Target, a cystatin domain-containing protein from Trichinellida: MSTVMCGGTSGERKPSDDEVELALKVKSDVESQLNRTFNTFKPTGVRTQVVAGVNYFFKVMVGDNEFVHLRVHRTLQRDVQLHGVQHGKKQEDELTYF

Starting antibody Fv: VH: EVQLVESGGGLVQPKGSLKLSCAASGFTFSDAWLNWVRQAPGKGLEWVARIYRWKGTLVTYYADSVKDRFTISRDDSQSMLYLQMNNLKTEDTAMYYCVRDPGDYWGQGTSVTVSS VL: DIQMTQSPASLSASVGETVTITCRASGNIAVDLAWFQQKQGKSPQLLVYNAIMLMDGVPSRFSGSGSGTQYSLKINSLQPEDFGSYYCQHHGERSATFGGGTKLEIK

A model of the two together, with the target as the first chain:
């Protein structure tokens, strides 16, 4: 995968420990939006997009071959905002820029 | 206008203690991630500690070189950041800066000298 | 903690030249990298955040690049005001370690 893109996008990779911590910050928002409680909430994939801040696209395991895809925006001032949720995903479903 | 003003530096003997303060103004202090960064004379920058609030809970992180000796804290009602430094060593001698994340504003620094 | 290895430690260049400073992280830091300039006797100033984003007021002759573990700051057409020290910093969610710095001197 090329290391530099116009707009600062990247291919899917394993999240860093920092990115896992950031994803966990929106867990309660995801639960509220989906009206579900997750006993498993494990980010297993991430893509990033640099804007006026960073857009994160997470692949998050929430059960046995059950995933959600999240769009999370981190502002320069460290606000972390859930901007989108795609549920009903499986491990093999590709993480897209949605 | 954003301002960060450090105070409390001085000369202290090894194994002594010192508490640094940073008075902040011009921004919503309770929303900010705050850091202490130090610079020994003639040396590079070294991050020391960070503190922020997430949904009512304070979160702190420390550099390995200061862990268990230094404590970062904040008082949001007074817009004050603190660094309690215990068991000081000569290698802690530095200018100490109060820094708002992501580093867009720095104070002028307060000087700490640890010497026998 | 992530270790940041910055090179070169010092660099001599003439006005008008183009220089590149590099940082290598001990693990993937995604794009959580900032570049700072420090002039003698002054507090550091943020130039670049999130690896490639220039702060307002920073001249376009500065550019950041990189991903993963390898990052660079490029300064095209050096001006007299560009001489000083430069630092990279990993600015992740937990630690915020700096590289060792690069002193940029006039040749």
């Amino acid at each position: 995968m090329s290391t530099v893109m116009c707009g600062g996008t990247s291919g899917e990779r394993k999240p860093s420990d920092d990115e896992v911590e950031l994803a966990l910050k929106v867990k309660s928002d995801v639960e509220s939006q989906l009206n579900r409680t997750f006993n498993t909430f494990k980010p297993t994939g991430v893509r990033t997009q640099v804007v006026a801040g960073v857009n994160y696209f997470f692949k998050v395991m929430v059960g046995d071959n059950e995933f959600v895809h999240l769009r999370v925006h981190r502002t320069l001032q460290r606000d972390v905002q859930l901007h989108g949720v795609q549920h009903g995903k499986k491990q093999e479903d590709e993480l897209t820029y949605f | 206008e954003v301002q960060l003003v450090e105070s409390g530096g001085g000369l202290v003997q090894p194994k002594g203690s010192l508490k640094l303060s940073c008075a902040a103004s011009g921004f919503t202090f309770s929303d900010a991630w705050l850091n202490w960064v130090r610079q020994a004379p003639g040396k590079g920058l070294e991050w020391v500690a960070r503190i922020y609030r997430w949904k009512g809970t304070l979160v702190t992180y420390y550099a390995d070189s200061v862990k268990d000796r230094f404590t970062i804290s904040r008082d949001d009602s007074q817009s004050m950041l603190y660094l309690q430094m215990n068991n000081l060593k000569t290698e802690d001698t530095a200018m100490y800066y109060c820094v708002r994340d992501p580093g867009d504003y720095w104070g002028q620094g307060t000087s700490v000298t640890v010497s026998s | 903690d992530i270790q940041m290895t910055q090179s070169p430690a010092s660099l001599s260049a003439s006005v008008g030249e183009t220089v590149t400073i590099t940082c290598r992280a001990s693990g993937n830091i995604a794009v959580d990298l900032a570049w700072f300039q420090q002039k003698q006797g002054k507090s550091p100033q943020l130039l670049v955040y999130n690896a490639i984003m220039l702060m307002d007021g920073v001249p376009s002759r500065f550019s950041g690049s990189g991903s993963g573990t390898q990052y660079s700051l490029k300064i095209n057409s050096l001006q007299p005001e560009d001489f000083g020290s430069y630092y990279c910093q990993h600015h992740g969610e937990r630690s915020a370690t700096f590289g060792g710095g690069t002193k940029l001197e006039i040749k």

The site combines a charged helical face (D18, E21, K25), a hydrophobic patch on the strands (V50, V54), and a strand and loop segment carrying R74, L76 and R78. Binder residues are marked heavy or light, and unmarked residues belong to the target. Numbering is sequential along each chain and follows no antibody scheme. All structures and effects on binding come from computation, not experiment.

## Variant 1: heavy D101G and light E93F

Heavy D101G removes a CDR-H3 salt bridge to R78. Light E93F replaces a CDR-L3 glutamate that pairs with K25, R74 and R78 and rests against D18 and L22. Predicted affinity goes down, and the starting design remains the running best. The variant has no reliable bound model. Losing acids that face basic target residues is a likely cause, although the changes cannot be judged separately.

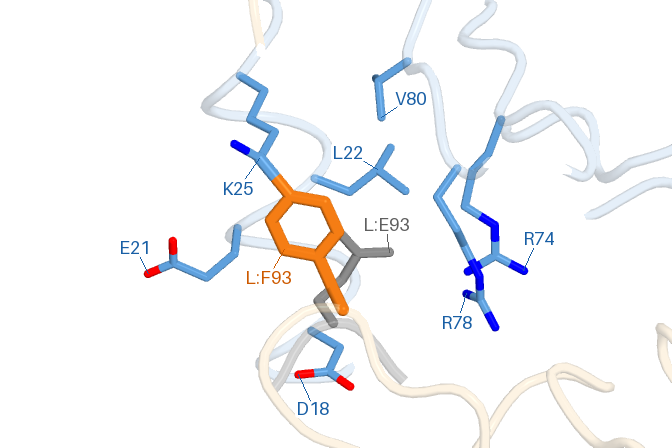
Light E93F, with the old side chain gray, the new one orange, and target residues including D18, K25, R74 and R78 blue. The close-ups each come from a single predicted structure, whose polar contacts are dashed; the text goes by what most predictions agree on, which may be fewer bonds.

## Variant 2: heavy D104E and light H91N

Heavy D104E lengthens a CDR-H3 acid with no stable target contact, while light H91N alters a CDR-L3 residue whose backbone hydrogen-bonds to R78. Modelled engagement of the target intensifies, and the pair enters the running best. Light N91 keeps the backbone bond and adds a side-chain bond to R78, heavy E104 only grazes Q77, and light M53 gains contact with V51. The added bond plausibly helps, but neither change is tested alone.

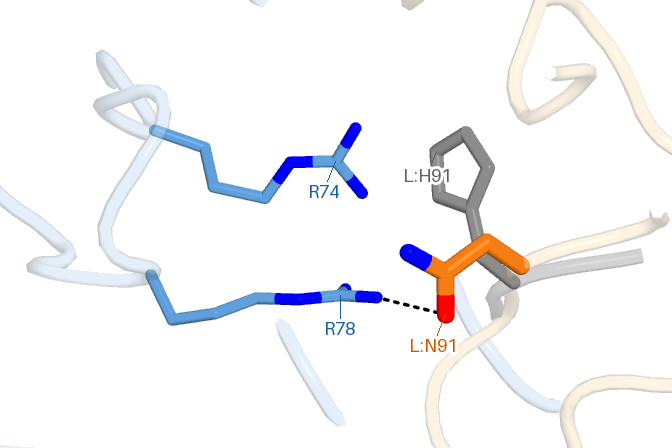
Light H91N beside R74 and R78.

## Variant 3: light N91E

Light N91E puts an acid in place of the amide that bonds to R78. Relative to the running best, predicted binding deteriorates, and the change is dropped. The glutamate keeps only the backbone bond and forms no salt bridge, while light N50 loses its bond to R74. The longer, charged side chain probably fits this spot less well than asparagine, despite the nearby arginine.

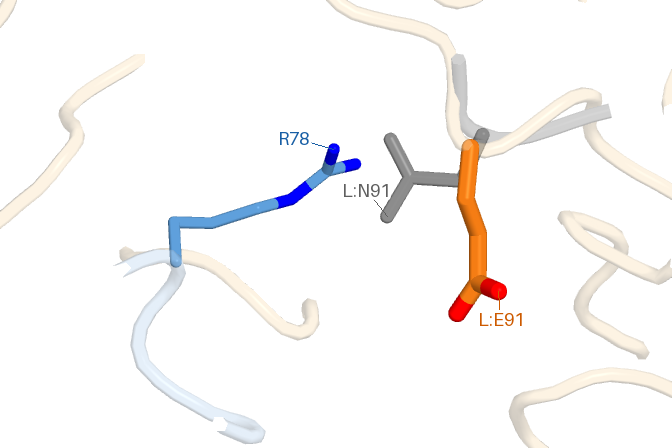
Light N91E beside R78.

## Variant 4: light V31Y

Light V31Y enlarges a CDR-L1 residue that sits against V50 and V54. Predicted affinity goes down, so valine stays. The tyrosine retains V50, reaches G8 and bonds to the T9 backbone, but it leaves V54, and the bond from light N50 to R74 disappears. The new contacts apparently do not make up for a poorer fit on the hydrophobic patch.

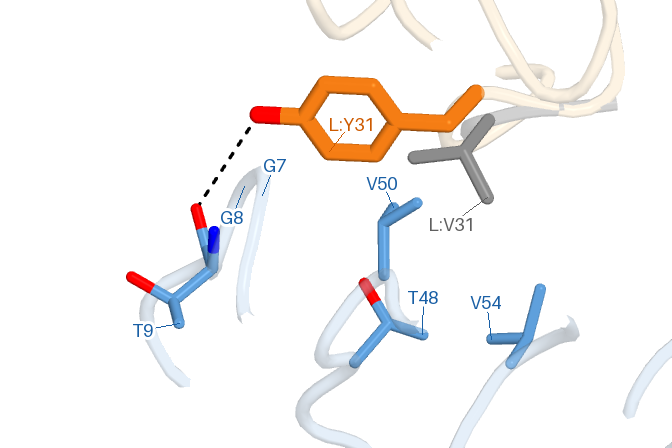
Light V31Y with G8, T9, V50 and V54.

## Variant 5: light D32G

Light D32G removes a CDR-L1 side chain that forms a salt bridge with R74 but lies near the similarly charged D18. Modelled engagement wanes, and the running best is unchanged. No dependable pose emerges. Glycine should relieve the repulsion from D18, but it also gives up the R74 contact and may loosen the loop.

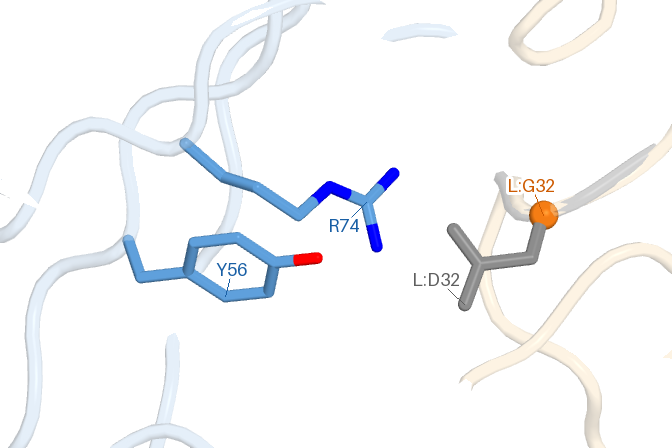
Light D32G, laid onto the earlier design's pose, with Y56 and R74.

## Variant 6: light V31L

Light V31L places a longer aliphatic side chain where valine meets V50 and V54. Relative to the running best, computed binding deteriorates, and valine is retained. The variant cannot be placed on the target with confidence. Since leucine is also hydrophobic, size or branching probably matters here.

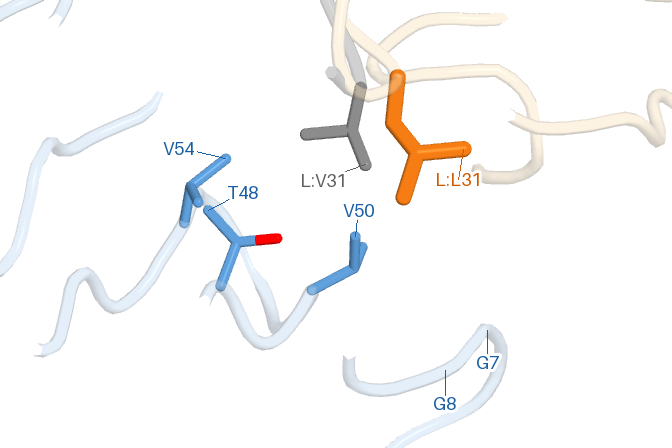
Light V31L with T48, V50 and V54.

## Variant 7: light A30G

Light A30G removes a methyl group from a CDR-L1 residue that only brushes R13 and E19. Predicted affinity goes up, and this variant becomes the running best. Glycine's own contacts are just as marginal. Elsewhere, light E93 picks up a salt bridge to R74 and loses its backbone bond to D18, and light M53 leaves V51. Local contacts do not explain the gain, which may reflect extra room or backbone freedom in the loop.

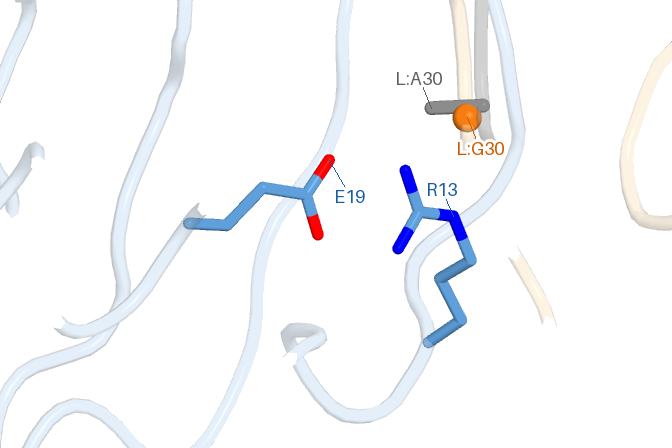
Light A30G near R13 and E19.

## Variant 8: light M53Q

Light M53Q substitutes a polar amide for a CDR-L2 methionine resting on V50. Modelled engagement persists essentially unchanged, and methionine is kept. Glutamine bonds to the G53 backbone instead, while heavy P102 loses contact with L76. The polar gain may roughly offset the lost packing.

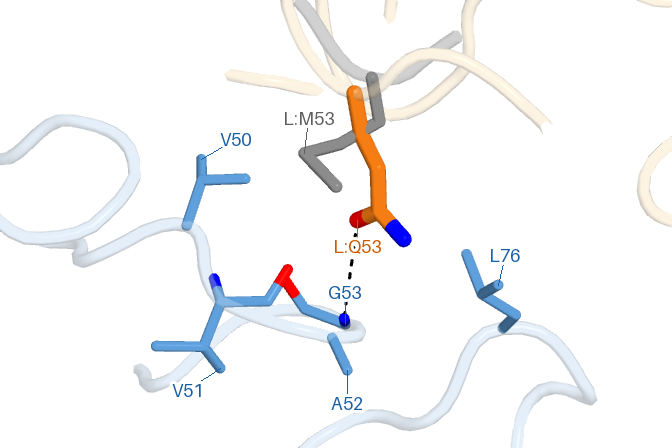
Light M53Q with V50, A52, G53 and L76.

## Variant 9: light G30L

Light G30L adds a bulky side chain where glycine skims R13 and E19. Relative to the running best, predicted binding deteriorates sharply, and glycine stays. The bound arrangement is too uncertain to assign contacts. The order of glycine, then alanine, then leucine suggests that this position has little room or needs a backbone shape that glycine adopts most easily.

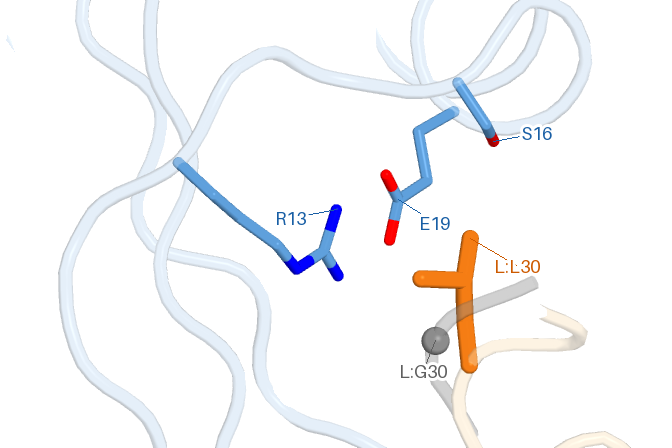
Light G30L near R13, S16 and E19.

## Variant 10: light N28W

Light N28W puts a large aromatic ring at a CDR-L1 position lying against R13. Predicted affinity goes down, and the change is not kept. Tryptophan still touches R13, but light H90 loses a hydrogen bond to D18. Light E93 gives up L22 and R74 and approaches the acidic E21, though it regains its backbone bond to D18. The cost seems to be indirect, arising from a shift in how CDR-L3 sits.

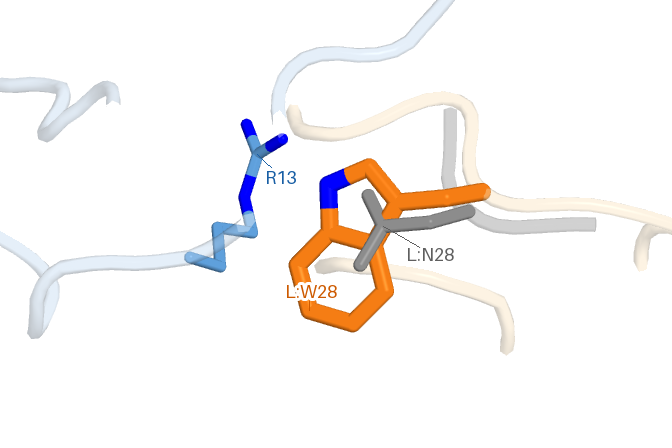
Light N28W beside R13.

## Variant 11: light N91E

Light N91E again replaces the asparagine bonded to R78, now in a design carrying light G30. Modelled engagement wanes, so asparagine remains. As before, only the backbone bond to R78 survives. Light H90 also loses its bond to D18, and heavy Y52 its packing against K25. Agreement across both backgrounds supports a preference for the shorter, neutral amide over glutamate.

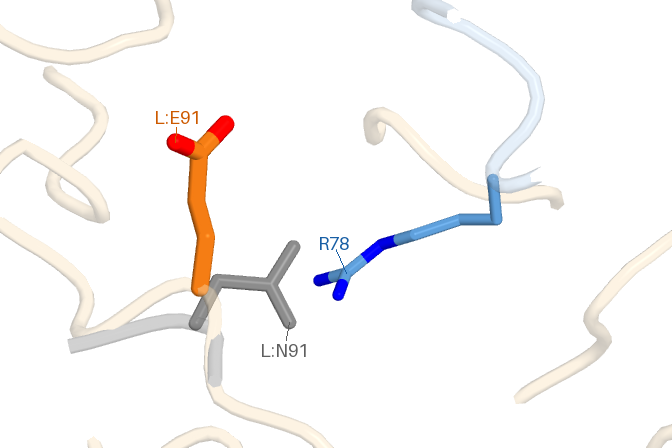
Light N91E with R78.

## Variant 12: light V31E

Light V31E introduces a charge where valine covers V50 and V54. Relative to the running best, computed binding deteriorates, and the change is discarded. Glutamate keeps those contacts and adds packing and a hydrogen bond with T48, but contacts with D18 and K25 are lost elsewhere. Holding a carboxylate against a hydrophobic surface may cost more than the new bond returns.

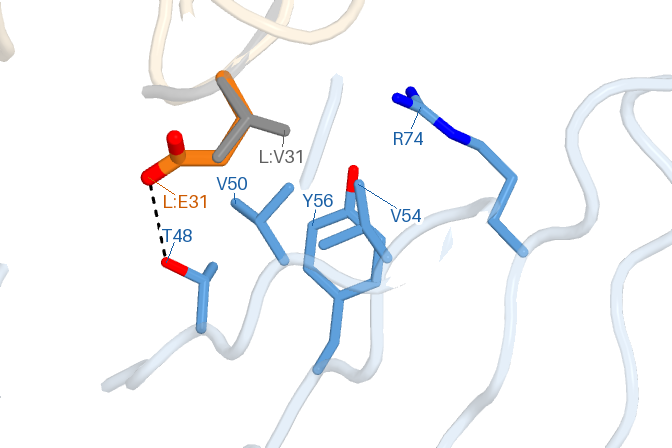
Light V31E with T48, V50, V54 and R74.

## Variant 13: light G92P

Light G92P constrains a CDR-L3 position whose backbone bonds to R78. Predicted affinity goes down, and glycine is retained. Proline leans on D18 but loses the R78 bond, and the hydrogen bonds from heavy Y52 to K25 and heavy Y61 to E21 also disappear. The rigid ring probably reshapes the loop enough to disturb the heavy chain's hold on the helix.

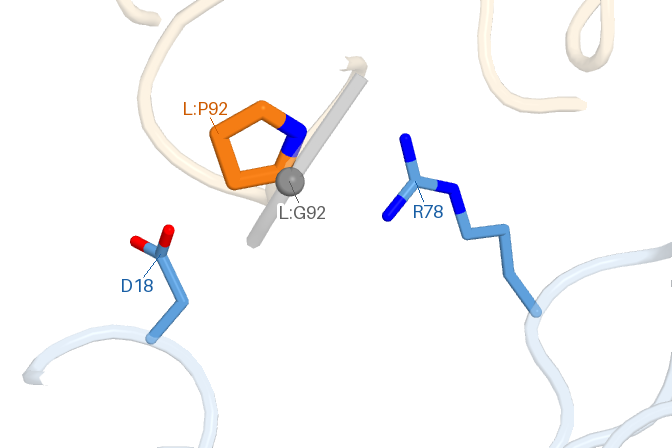
Light G92P with D18 and R78.

## Variant 14: light D32N

Light D32N neutralizes the aspartate that pairs with R74 and lies close to D18. Modelled engagement intensifies, and the change joins the running best. Asparagine hydrogen-bonds to both D18 and R74. Light N28 gains contact with S16 and light E93 with E21, although light R94 loses its salt bridges to D17 and D18. The likely advantage over glycine is that the amide removes the repulsion while still offering a donor to the acid and an acceptor to the arginine.

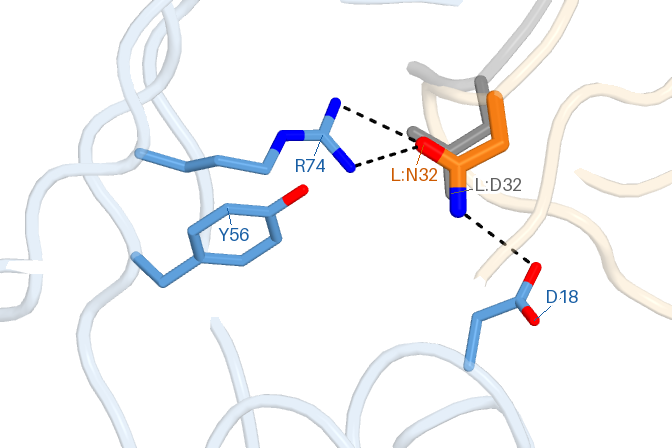
Light D32N with D18, Y56 and R74.

## Variant 15: light V31I and light M53Q

Light V31I slightly extends the valine on V50 and V54, and light M53Q replaces a methionine that now rests on A52 and L76. Relative to the running best, predicted binding stays about the same, and neither change is carried forward. Isoleucine keeps V54 but not V50, while glutamine makes only glancing contacts. Because light M53Q alone is roughly neutral in an earlier background, isoleucine, which is beta-branched like valine, is probably tolerated.

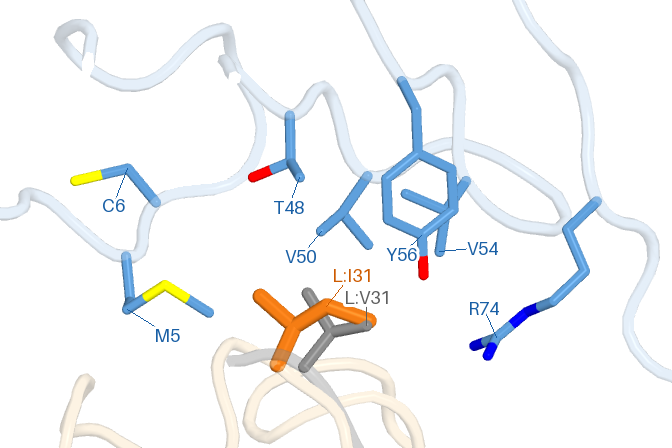
Light V31I with T48, V50, V54 and Y56.

## Variant 16: heavy P102I and light N28D

Heavy P102I replaces a CDR-H3 proline in faint contact with L76, and light N28D adds a charge to the residue lying against S16. Predicted affinity goes down steeply, and the running best stands. There is no trustworthy pose to explain the loss. An altered CDR-H3 shape, the new charge, or both could be responsible.

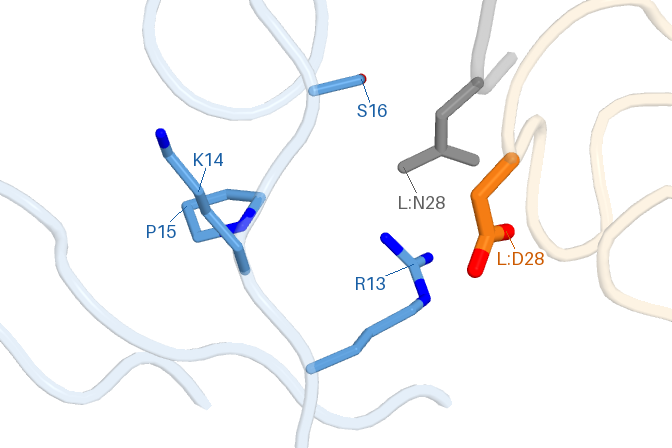
Light N28D with R13, K14, P15 and S16.

## The resulting design

Variant 14 is the best overall, carrying heavy D104E, light A30G, light D32N and light H91N. Its predicted binding is far better than that of the starting design, and its interface is modelled with moderate confidence.

Final sequence: VH: EVQLVESGGGLVQPKGSLKLSCAASGFTFSDAWLNWVRQAPGKGLEWVARIYRWKGTLVTYYADSVKDRFTISRDDSQSMLYLQMNNLKTEDTAMYYCVRDPGEYWGQGTSVTVSS VL: DIQMTQSPASLSASVGETVTITCRASGNIGVNLAWFQQKQGKSPQLLVYNAIMLMDGVPSRFSGSGSGTQYSLKINSLQPEDFGSYYCQHNGERSATFGGGTKLEIK

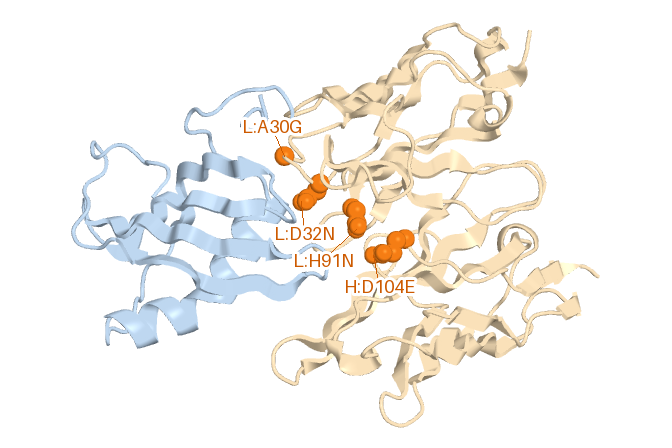
The final complex, with the target pale blue, the binder pale orange, and side chains that differ from the start as orange spheres.

## What the predictions favor

The predictions favor a polar network around R78, with salt bridges from heavy D101 and light E93, hydrogen bonds from light N91 and the backbone of light G92, and aromatic packing from heavy W33. Between the oppositely charged D18 and R74, they prefer a neutral amide at light 32 to either aspartate or glycine. Heavy Y52, W54, K55 and Y61 hold the helix at E21, K25 and S28, although no variant tests them.

On the V50 and V54 patch, the favored residue at light 31 is a compact, beta-branched hydrophobe. Light 30 does best as glycine, while light 53 accepts methionine or glutamine. The predictions argue against bulk at light 28 or 30, glutamate at light 91, proline at light 92, and tyrosine, leucine or glutamate at light 31. They also disfavor removing the acids at heavy 101 and light 93 together. An added contact tends not to pay when it displaces those already made with D18, K25, R74 and R78.